Scientist: Our target is CodY, a global transcriptional regulator from Tumebacillus, and the binder is a nanobody.

The target sequence is: MELLSKTRVINKLLQRAEGMRVGFEELVGTLRDIVFCNVFLIHPDGAVLGHALAETSDFVQLPRDINGAHAAPRDFVQRMQREERTLMNIREATPFCAAGTGDTCWTMIPISSSNDRIGTLLLTRRSGEFTEEDVVLAEYSATVIGMEMMRQTLDRQIQEGRERSVVQMAVSSLSYSELEAVDHIFAELNGREGLLVASRIADRAGITRSVIVNALRKLESAGVVEARSLGMKGTHIKILNEKLMPMLEAIKSR

The starting nanobody is: DVQLVESGGGLVQPGGSLRLSCVASGFIIGKYDMGWVRQAPGKGLEWVSEIDNRGGIDYADSVKGRFAISRDNAKNTLYLQMNRLKPEDTAVYYCARGEDFDGLEVYAGQGTQVTVSS

The two are predicted to dock like this:
């Protein structure tokens, strides 16, 4: 009854993820509201991927790493990583407990994919022990969060493969002269973006202007670079596909 | 010989409109990047808008949404429709020509004066 209704709230978030992105903050916020606890989603490296607080800052702290980002201490992460099953109702201090507030009740749910730990879901509160129903909801939420983490990893891998394929096709379409011109073009940029004037490059390199223009048009048409006029100053060129320079360097090594 | 002749400027109140024209001779306007550049009193040349040889259009942030560039290839003429004019738009306006991936160049000529004043 109540458990079923709470489970359906989590299911609605999963249905929304099919049509639009759902951030980790929204996922952990939903669990906070259903179970009435503080929720922390922790990456295996210690980074806090998302958090939602049900208690005031007088009782909760958010540890930071040397760079100032929210992160759990390394020894706490290593301890949690050794636990393969849910730890329920532990009354020990955590790094997320404000100094002088004493021990909190916490529950830890490992998030794993194919026996690899991909995260940890930590629930804390001072207002009593977590029930078995609370833990069922948390474990279900951990599964939903794990699916979203894997989806984001897969999307990133697919995108990188697409970017590499686009660059490979674009560079393969360049003539021998156009490949030579590309060296001069990117020497002028001195980095990932810059201002160029095609006629000046042509004059300096002893290359026909049309070869430079054709090379740039092919790269622009493929979506590998972006060109924007700066009026009288020339054209601003920005490399959009980060796979371009490694591909060009590989070709030059042959 | 390449010539660009600007016209259509004048005195206008803030919020008013003007339409500038640039008649080109010695080349086919549609084969080049074409644009408008302006020079306010005591200042350097400022790029305003451009239409490339493939029909792509861009504007300076200060005029985006208020100005519209266009061309008529049959008349070999470039236009700039200026709406909701501000005192900051006061300048001599020149049309300019460039080739792909080159800068625009202003050719010798008088330009057309636009004055936005109460």
């Amino acid at each position: 009854m109540e458990l079923l209704s709470k489970t359906r709230v989590i299911n609605k978030l999963l249905q929304r993820a099919e049509g639009m992105r759902v951030g980790f903050e929204e996922l952990v916020g939903t669990l906070r509201d259903i179970v009435f606890c503080n929720v922390f989603l922790i990456h295996p490296d210690g980074a806090v991927l998302g958090h939602a607080l049900a208690e005031t800052s007088d009782f909760v702290q958010l540890p930071r790493d040397i760079n100032g980002a929210h992160a759990a201490p390394r020894d706490f992460v290593q301890r949690m990583q050794r636990e393969e099953r849910t730890l329920m109702n532990i009354r020990e201090a955590t790094p997320f407990c404000a100094a002088g507030t004493g021990d909190t009740c916490w529950t830890m749910i490992p998030i794993s994919s194919s026996n690899d730990r991909i995260g940890t879901l930590l629930l804390t509160r001072r207002s009593g022990e977590f029930t078995e129903e609370d833990v069922v909801l948390a474990e279900y939420s951990a599964t939903v969060i794990g699916m979203e983490m894997m989806r984001q990893t897969l999307d990133r891998q697919i995108q990188e493969g697409r970017e590499r394929s686009v660059v490979q096709m674009a560079v393969s379409s360049l003539s021998y002269s156009e490949l030579e011109a590309v060296d001069h073009i990117f020497a002028e940029l001195n980095g990932r973006e810059g201002l160029l004037v095609a006629s000046r490059i042509a004059d300096r390199a002893g290359i026909t202007r049309s070869v430079i223009v054709n090379a740039l048009r092919k790269l622009e048409s493929a979506g590998v670079v972006e060109a924007r006029s700066l009026g009288m100053k020339g054209t601003h060129i920005k490399i959009l596909n980060e796979k371009l320079m490694p591909m060009l360097e590989a070709i030059k090594s042959r | 010989d390449v010539q660009l002749v600007e016209s259509g400027g004048g005195l206008v109140q803030p919020g008013g409109s003007l339409r500038l024209s640039c008649v080109a001779s010695g080349f086919i306007i549609g084969k080049y990047d074409m644009g408008w550049v302006r020079q306010a009193p005591g200042k350097g040349l400022e790029w305003v808008s451009e239409i490339d040889n493939r029909g792509g259009i861009d504007y300076a942030d200060s005029v985006k949404g208020r100005f519209a560039i266009s061309r008529d290839n049959a008349k070999n003429t470039l236009y700039l429709q200026m709406n909701r004019l501000k005192p900051e738009d006061t300048a001599v306006y020149y049309c300019a020509r460039g080739e792909d991936f080159d800068g625009l160049e202003v050719y010798a000529g008088q330009g057309t004066q636009v004055t936005v004043s109460s």

Where is the site?

Colleague: It covers helices, strands and loops between target Leu196 and Ile237, and every lower-numbered residue we discuss is the binder's. Numbering runs sequentially along each chain, with no antibody scheme. All the structures and binding outcomes here are predicted rather than measured.

Scientist: Binder Asp102 rests against target Val197, hydrogen-bonds to Ala198 and Ser199, and forms a salt bridge with Arg209. Is predicted binding better after D102Q, or not?

Colleague: It's worse, so the starting design remains the current lead. No reliable bound arrangement emerges. Glutamine is longer and neutral, so it probably cannot maintain that polar network.

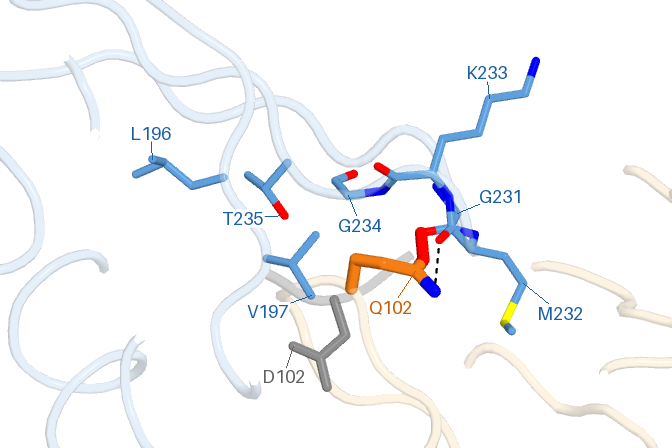
D102Q is shown with the old side chain gray, the new one orange, and target residues including Val197, Met232 and Thr235 blue. Throughout, dashed lines are the polar contacts of just the one model drawn; the description keeps to bonds found in a majority of the models.

Scientist: Asp100 has a backbone hydrogen bond to target Arg209 and a salt bridge with Arg217. Could you check whether D100E gives CodY a stronger predicted partner?

Colleague: Yes, a stronger one in the model, and it becomes the current lead. Glu100 keeps both interactions and also lies against Arg217, probably thanks to its extra methylene.

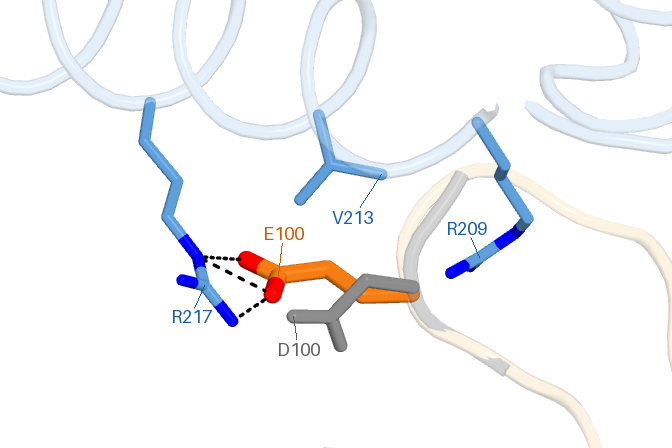
D100E is shown beside target Arg209, Val213 and Arg217.

Scientist: Phe101 pairs backbones with target Ala198 and nestles among Val213, Leu216, Arg217, Ala227 and Thr235. Leu104 pairs backbones with Gly231 and touches it and Met232. If we make F101M and L104V, do we lose affinity?

Colleague: Yes, predicted affinity falls sharply, with no dependable placement. Losing the ring, shortening the leucine, or both could spoil the fit.

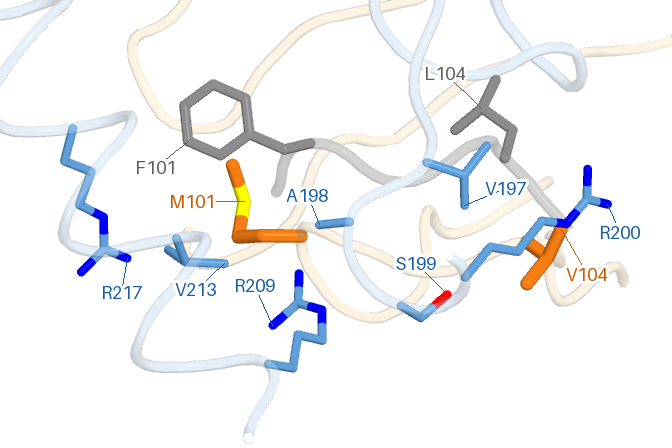
F101M and L104V are overlaid on the earlier pose, near target Ala198, Arg209 and Val213.

Scientist: Gly103 grazes target Val197, Gly231, Met232 and Gly234, next to Leu104's hold on Gly231 and Met232. Is the design with G103P and L104D worse at binding than the current lead?

Colleague: Yes, it is predicted to be far worse, and its contacts are uncertain. Proline restricts the backbone and aspartate puts charge into a nonpolar contact; either might be responsible.

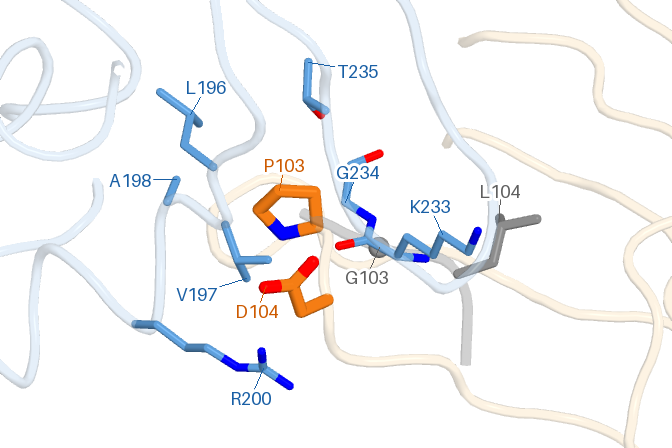
G103P and L104D are laid onto the earlier pose, near target Val197, Lys233 and Gly234.

Scientist: In the current lead, Arg54 forms a salt bridge with target Glu220, while Glu100 engages Arg209 and Arg217. Is binding better after R54H with E100W?

Colleague: No, it's much worse in the prediction, with no convincing docking. Both replacements give up a salt-bridging charge, a plausible cause, but their effects cannot be separated here.

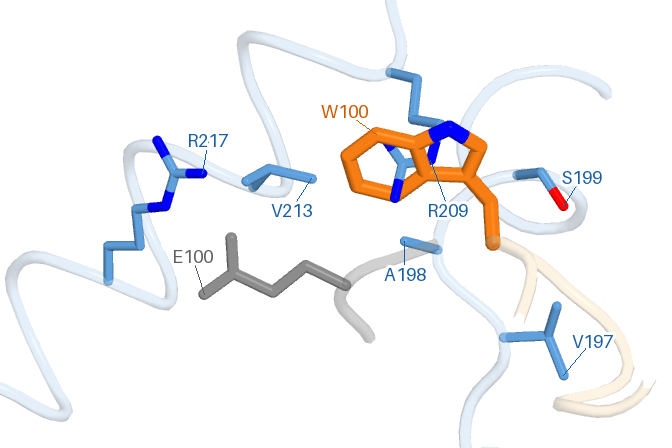
E100W is overlaid on the earlier pose, beside target Arg209, Val213 and Arg217.

Scientist: Glu50 hydrogen-bonds to target Ser229. Could you check whether E50D makes a stronger partner?

Colleague: No, an equivalent one is predicted, so Glu50 stays. Aspartate makes the same hydrogen bond, suggesting that either length can reach.

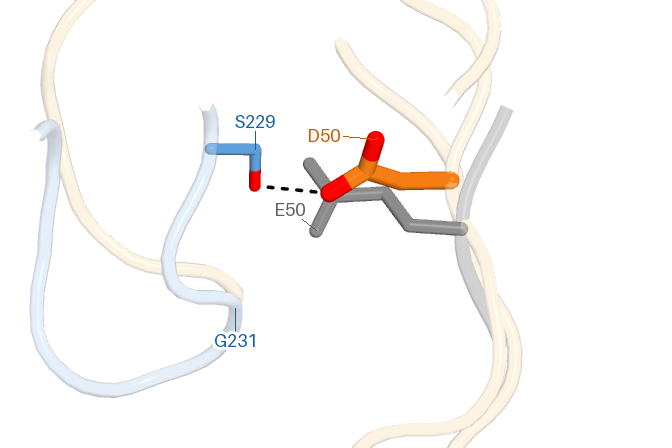
E50D is shown with target Ser229 and Gly231.

Scientist: Lys31 has no lasting target contact, and Phe101 occupies the patch around target Val213 and Leu216. If we make K31D and F101Y, do we lose affinity?

Colleague: No, we gain predicted affinity, and both replacements carry forward. Tyr101 keeps the Ala198 bond and most of the ring's packing, and adds a hydrogen bond to Glu220. Asp31 makes no steady contact, so the new hydroxyl is the likelier explanation, though neither change is isolated.

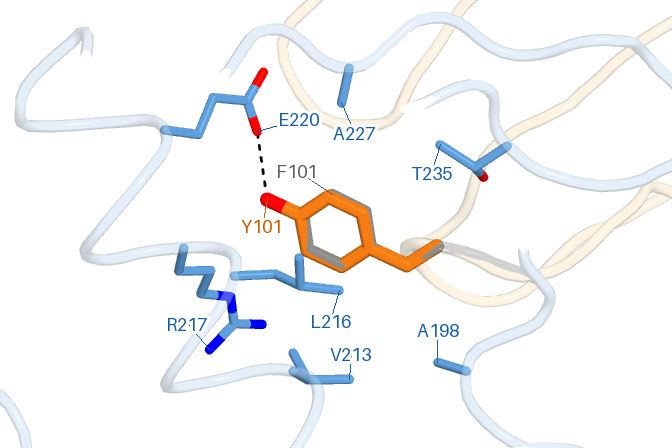
F101Y is shown among target Val213, Leu216, Arg217, Glu220 and Ala227.

Scientist: Leu104 sits against target Gly231 and Met232, while Glu105 has no consistent partner. Is the design with L104I and E105Y a worse binder?

Colleague: Yes, far worse as modelled. Tyr105 hydrogen-bonds to Ser199, but Ile104 only touches Gly231, losing the backbone bond and Met232. Elsewhere, packing appears at Val213 and Ile237, while Trp47 leaves Gly231, Arg54 loses Glu220, and Glu100 stops packing against Arg217. Isoleucine's branch near the backbone or tyrosine's bulk may shift the interface.

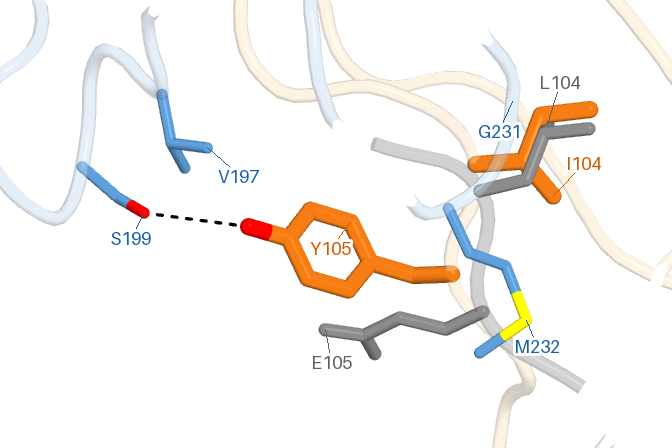
L104I and E105Y are shown with target Ser199, Gly231 and Met232.

Scientist: Tyr101 covers the patch around target Val213 and bonds to Ala198 and Glu220. Is binding better after Y101Q, or not?

Colleague: It's predicted to be much worse, without a trustworthy pose. Glutamine can hydrogen-bond, but probably cannot replace the ring's broad packing surface.

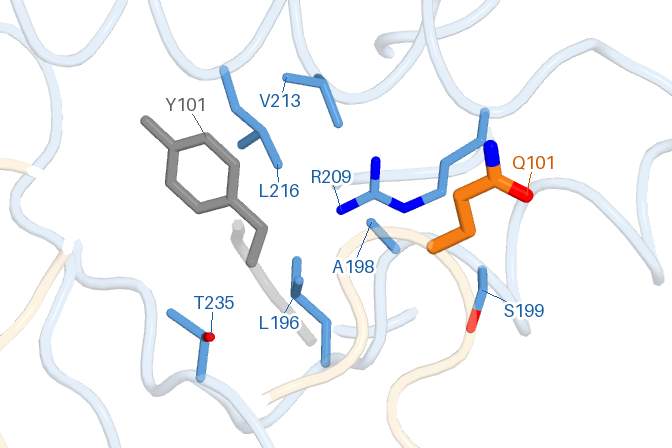
Y101Q is laid onto the earlier pose, near target Ala198, Val213 and Leu216.

Scientist: Glu100 bonds to target Arg209 and pairs its charge with Arg217. Could you check whether E100W alone gives a stronger partner?

Colleague: No, a far weaker one is expected, and its position is unresolved. This replacement is damaging even with Arg54 intact, presumably because a bulky neutral ring cannot stand in for an acid beside arginines.

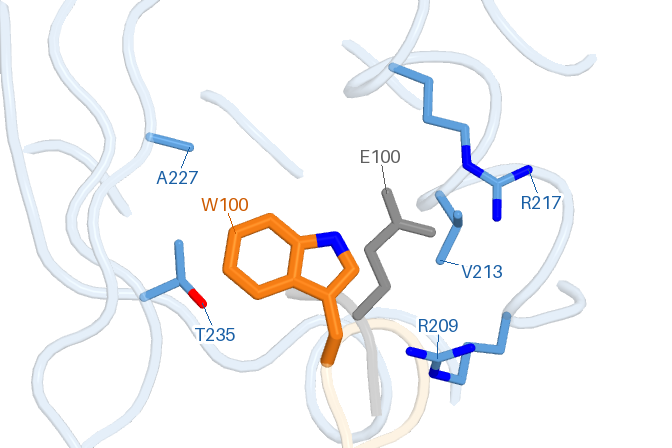
E100W is superimposed on the earlier pose, with target Arg209, Arg217 and Ala227.

Scientist: Glu99 lies against target Arg209 in a salt bridge, and Leu104 contacts Gly231 and Met232. If we make E99R and L104D, do we lose affinity?

Colleague: Yes, computed affinity drops steeply, leaving no reliable contacts. Arg99 might repel Arg209, and Asp104 might disrupt nonpolar packing.

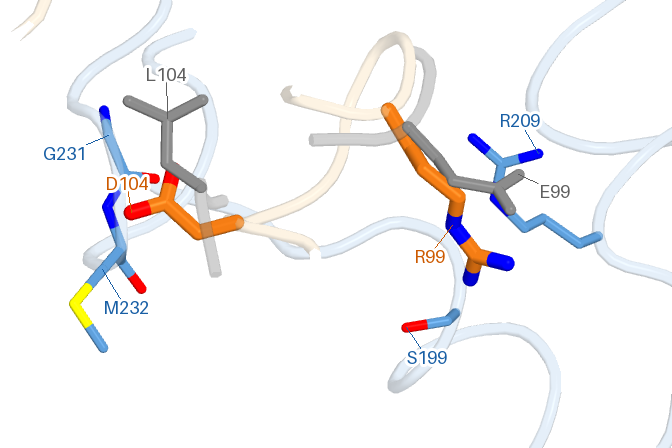
E99R and L104D are shown with target Arg209, Gly231 and Met232.

Scientist: Glu99 pairs with target Arg209, and Tyr101 reaches Glu220. Is the design with E99S and Y101F worse at binding?

Colleague: Yes, the prediction is far worse. Ser99 only brushes Arg209. Phe101 keeps the packing and backbone bond and touches Ile237, but cannot hydrogen-bond to Glu220. Both lost polar interactions may contribute.

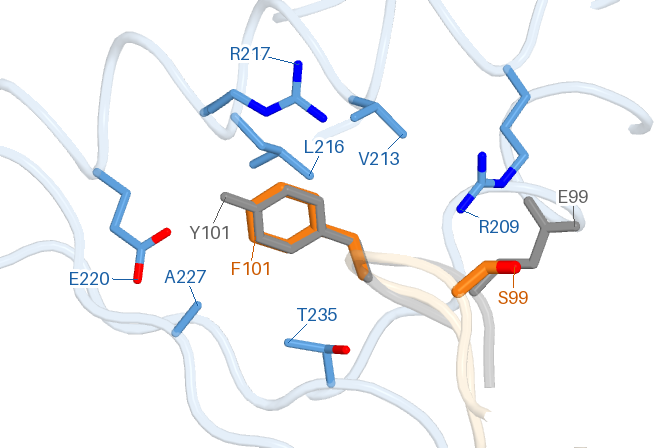
E99S and Y101F are shown with target Arg209, Leu216 and Glu220.

Scientist: Arg54 pairs with target Glu220, and Gly103 skims the surface around Val197 and Met232. Is binding better after R54D with G103D?

Colleague: No, modelled binding is much worse, with no clear placement. Asp54 could repel Glu220, while Asp103 could bury a charge without a partner.

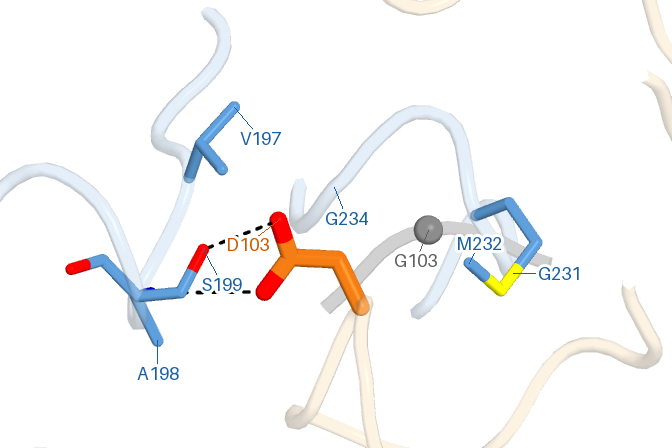
G103D is shown near target Val197, Met232 and Gly234.

Scientist: Tyr101 lies on the patch around target Val213 and bonds to Ala198 and Glu220, while Gly103 makes only glancing contact near Val197 and Met232. Could you check whether Y101N with G103P gives a stronger partner than the current lead?

Colleague: No, a far weaker one is predicted, with no settled bound arrangement. Asparagine is probably too small and polar to fill the ring's place, and proline may distort the loop, but this design does not separate the two.

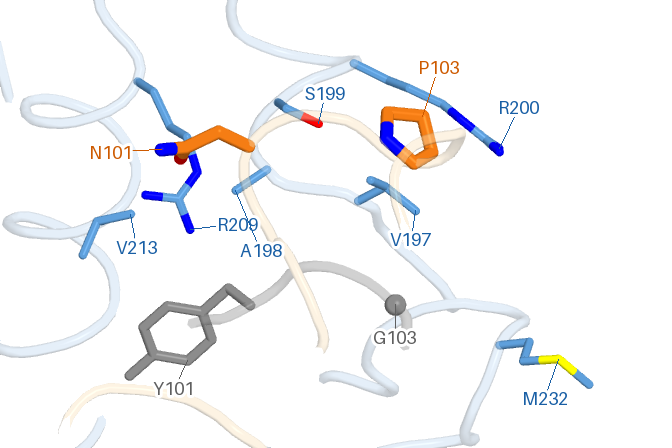
Y101N and G103P are laid onto the earlier pose, near target Val197, Ala198, Val213 and Met232.

Scientist: Arg54 forms a salt bridge with target Glu220. If we make R54K, do we lose affinity?

Colleague: No, predicted affinity is about the same, so Arg54 stays. Lys54 has no stable contact, but binder Asp58 gains a salt bridge with target Arg228, which may compensate.

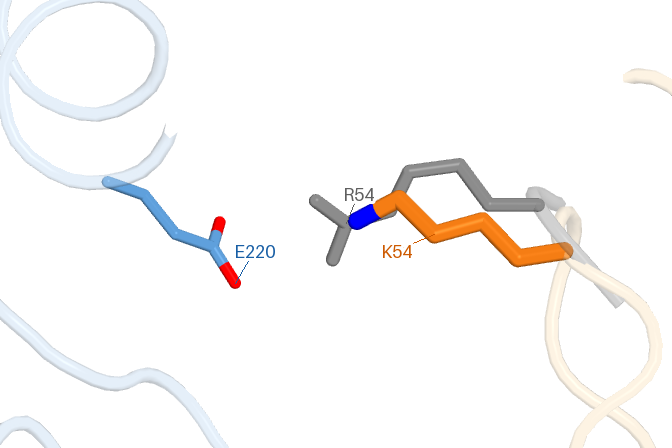
R54K is shown with target Glu220.

Scientist: Gly56 has no regular target contact, and Gly103 only lightly meets the surface around Val197 and Met232. Is the design with G56R and G103N worse at binding than the current lead?

Colleague: No, it is predicted to be better, and it becomes the current lead. Arg56 forms a salt bridge with Glu220 and hydrogen-bonds to Ala227's backbone. Asn103 fits against Val197 and Met232, bonding to the latter's backbone. Tyr101 also gains a bond to Arg217's backbone. Both new side chains seem to fill unused space, though their shares are unknown.

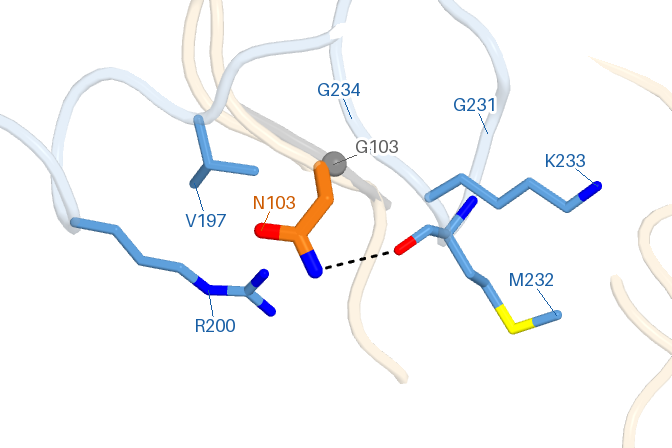
G103N is shown with target Val197, Gly231, Met232 and Gly234.

Scientist: Leu104 still pairs backbones with target Gly231 and rests on it and Met232. Is binding better after L104D alone, or not?

Colleague: It is computed to be far worse, with no credible docking. A short, charged side chain probably suits this nonpolar contact poorly. That could also account for the earlier designs containing L104D, leaving their other replacements unjudged.

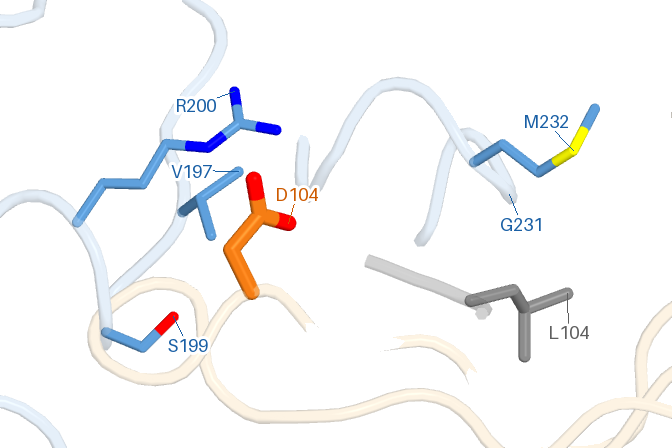
L104D is overlaid on the earlier pose, near target Gly231 and Met232.

Scientist: Which design is best overall?

Colleague: The one carrying K31D, G56R, D100E, F101Y and G103N. It is predicted to bind far better than the start, with a confidently modelled interface.

Its sequence is: DVQLVESGGGLVQPGGSLRLSCVASGFIIGDYDMGWVRQAPGKGLEWVSEIDNRGRIDYADSVKGRFAISRDNAKNTLYLQMNRLKPEDTAVYYCARGEEYDNLEVYAGQGTQVTVSS

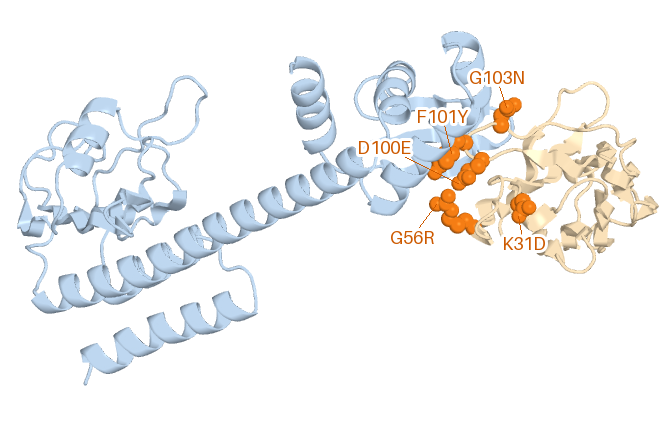
The whole final complex is shown with the target pale blue, the binder pale orange, and side chains that differ from the start as orange spheres.

Scientist: What does this target want from a binder?

Colleague: The predictions favor an interface carried by binder positions 99 to 104. Acids meet the target's arginines: Glu99 and Asp102 at Arg209, and glutamate in preference to aspartate at 100, facing Arg217. Position 101 favors an aromatic ring against Val213 and Leu216, with tyrosine also reaching Glu220. Neutral Asn103 fits beside Met232, and Leu104 joins binder Val37, Leu45 and Trp47 in covering Gly231 and Met232. Around that core, the best design sets Arg54 and Arg56 against Glu220 and Asp58 against Arg228, while either acid serves at 50.

The predictions disfavor glutamine at 101 or 102, tryptophan at 100 and aspartate at 104. Removing the acid at 99, putting an acid at 54, using methionine or asparagine at 101, using proline or aspartate at 103, or using valine or isoleucine at 104 also looks risky, although that evidence comes only from paired replacements.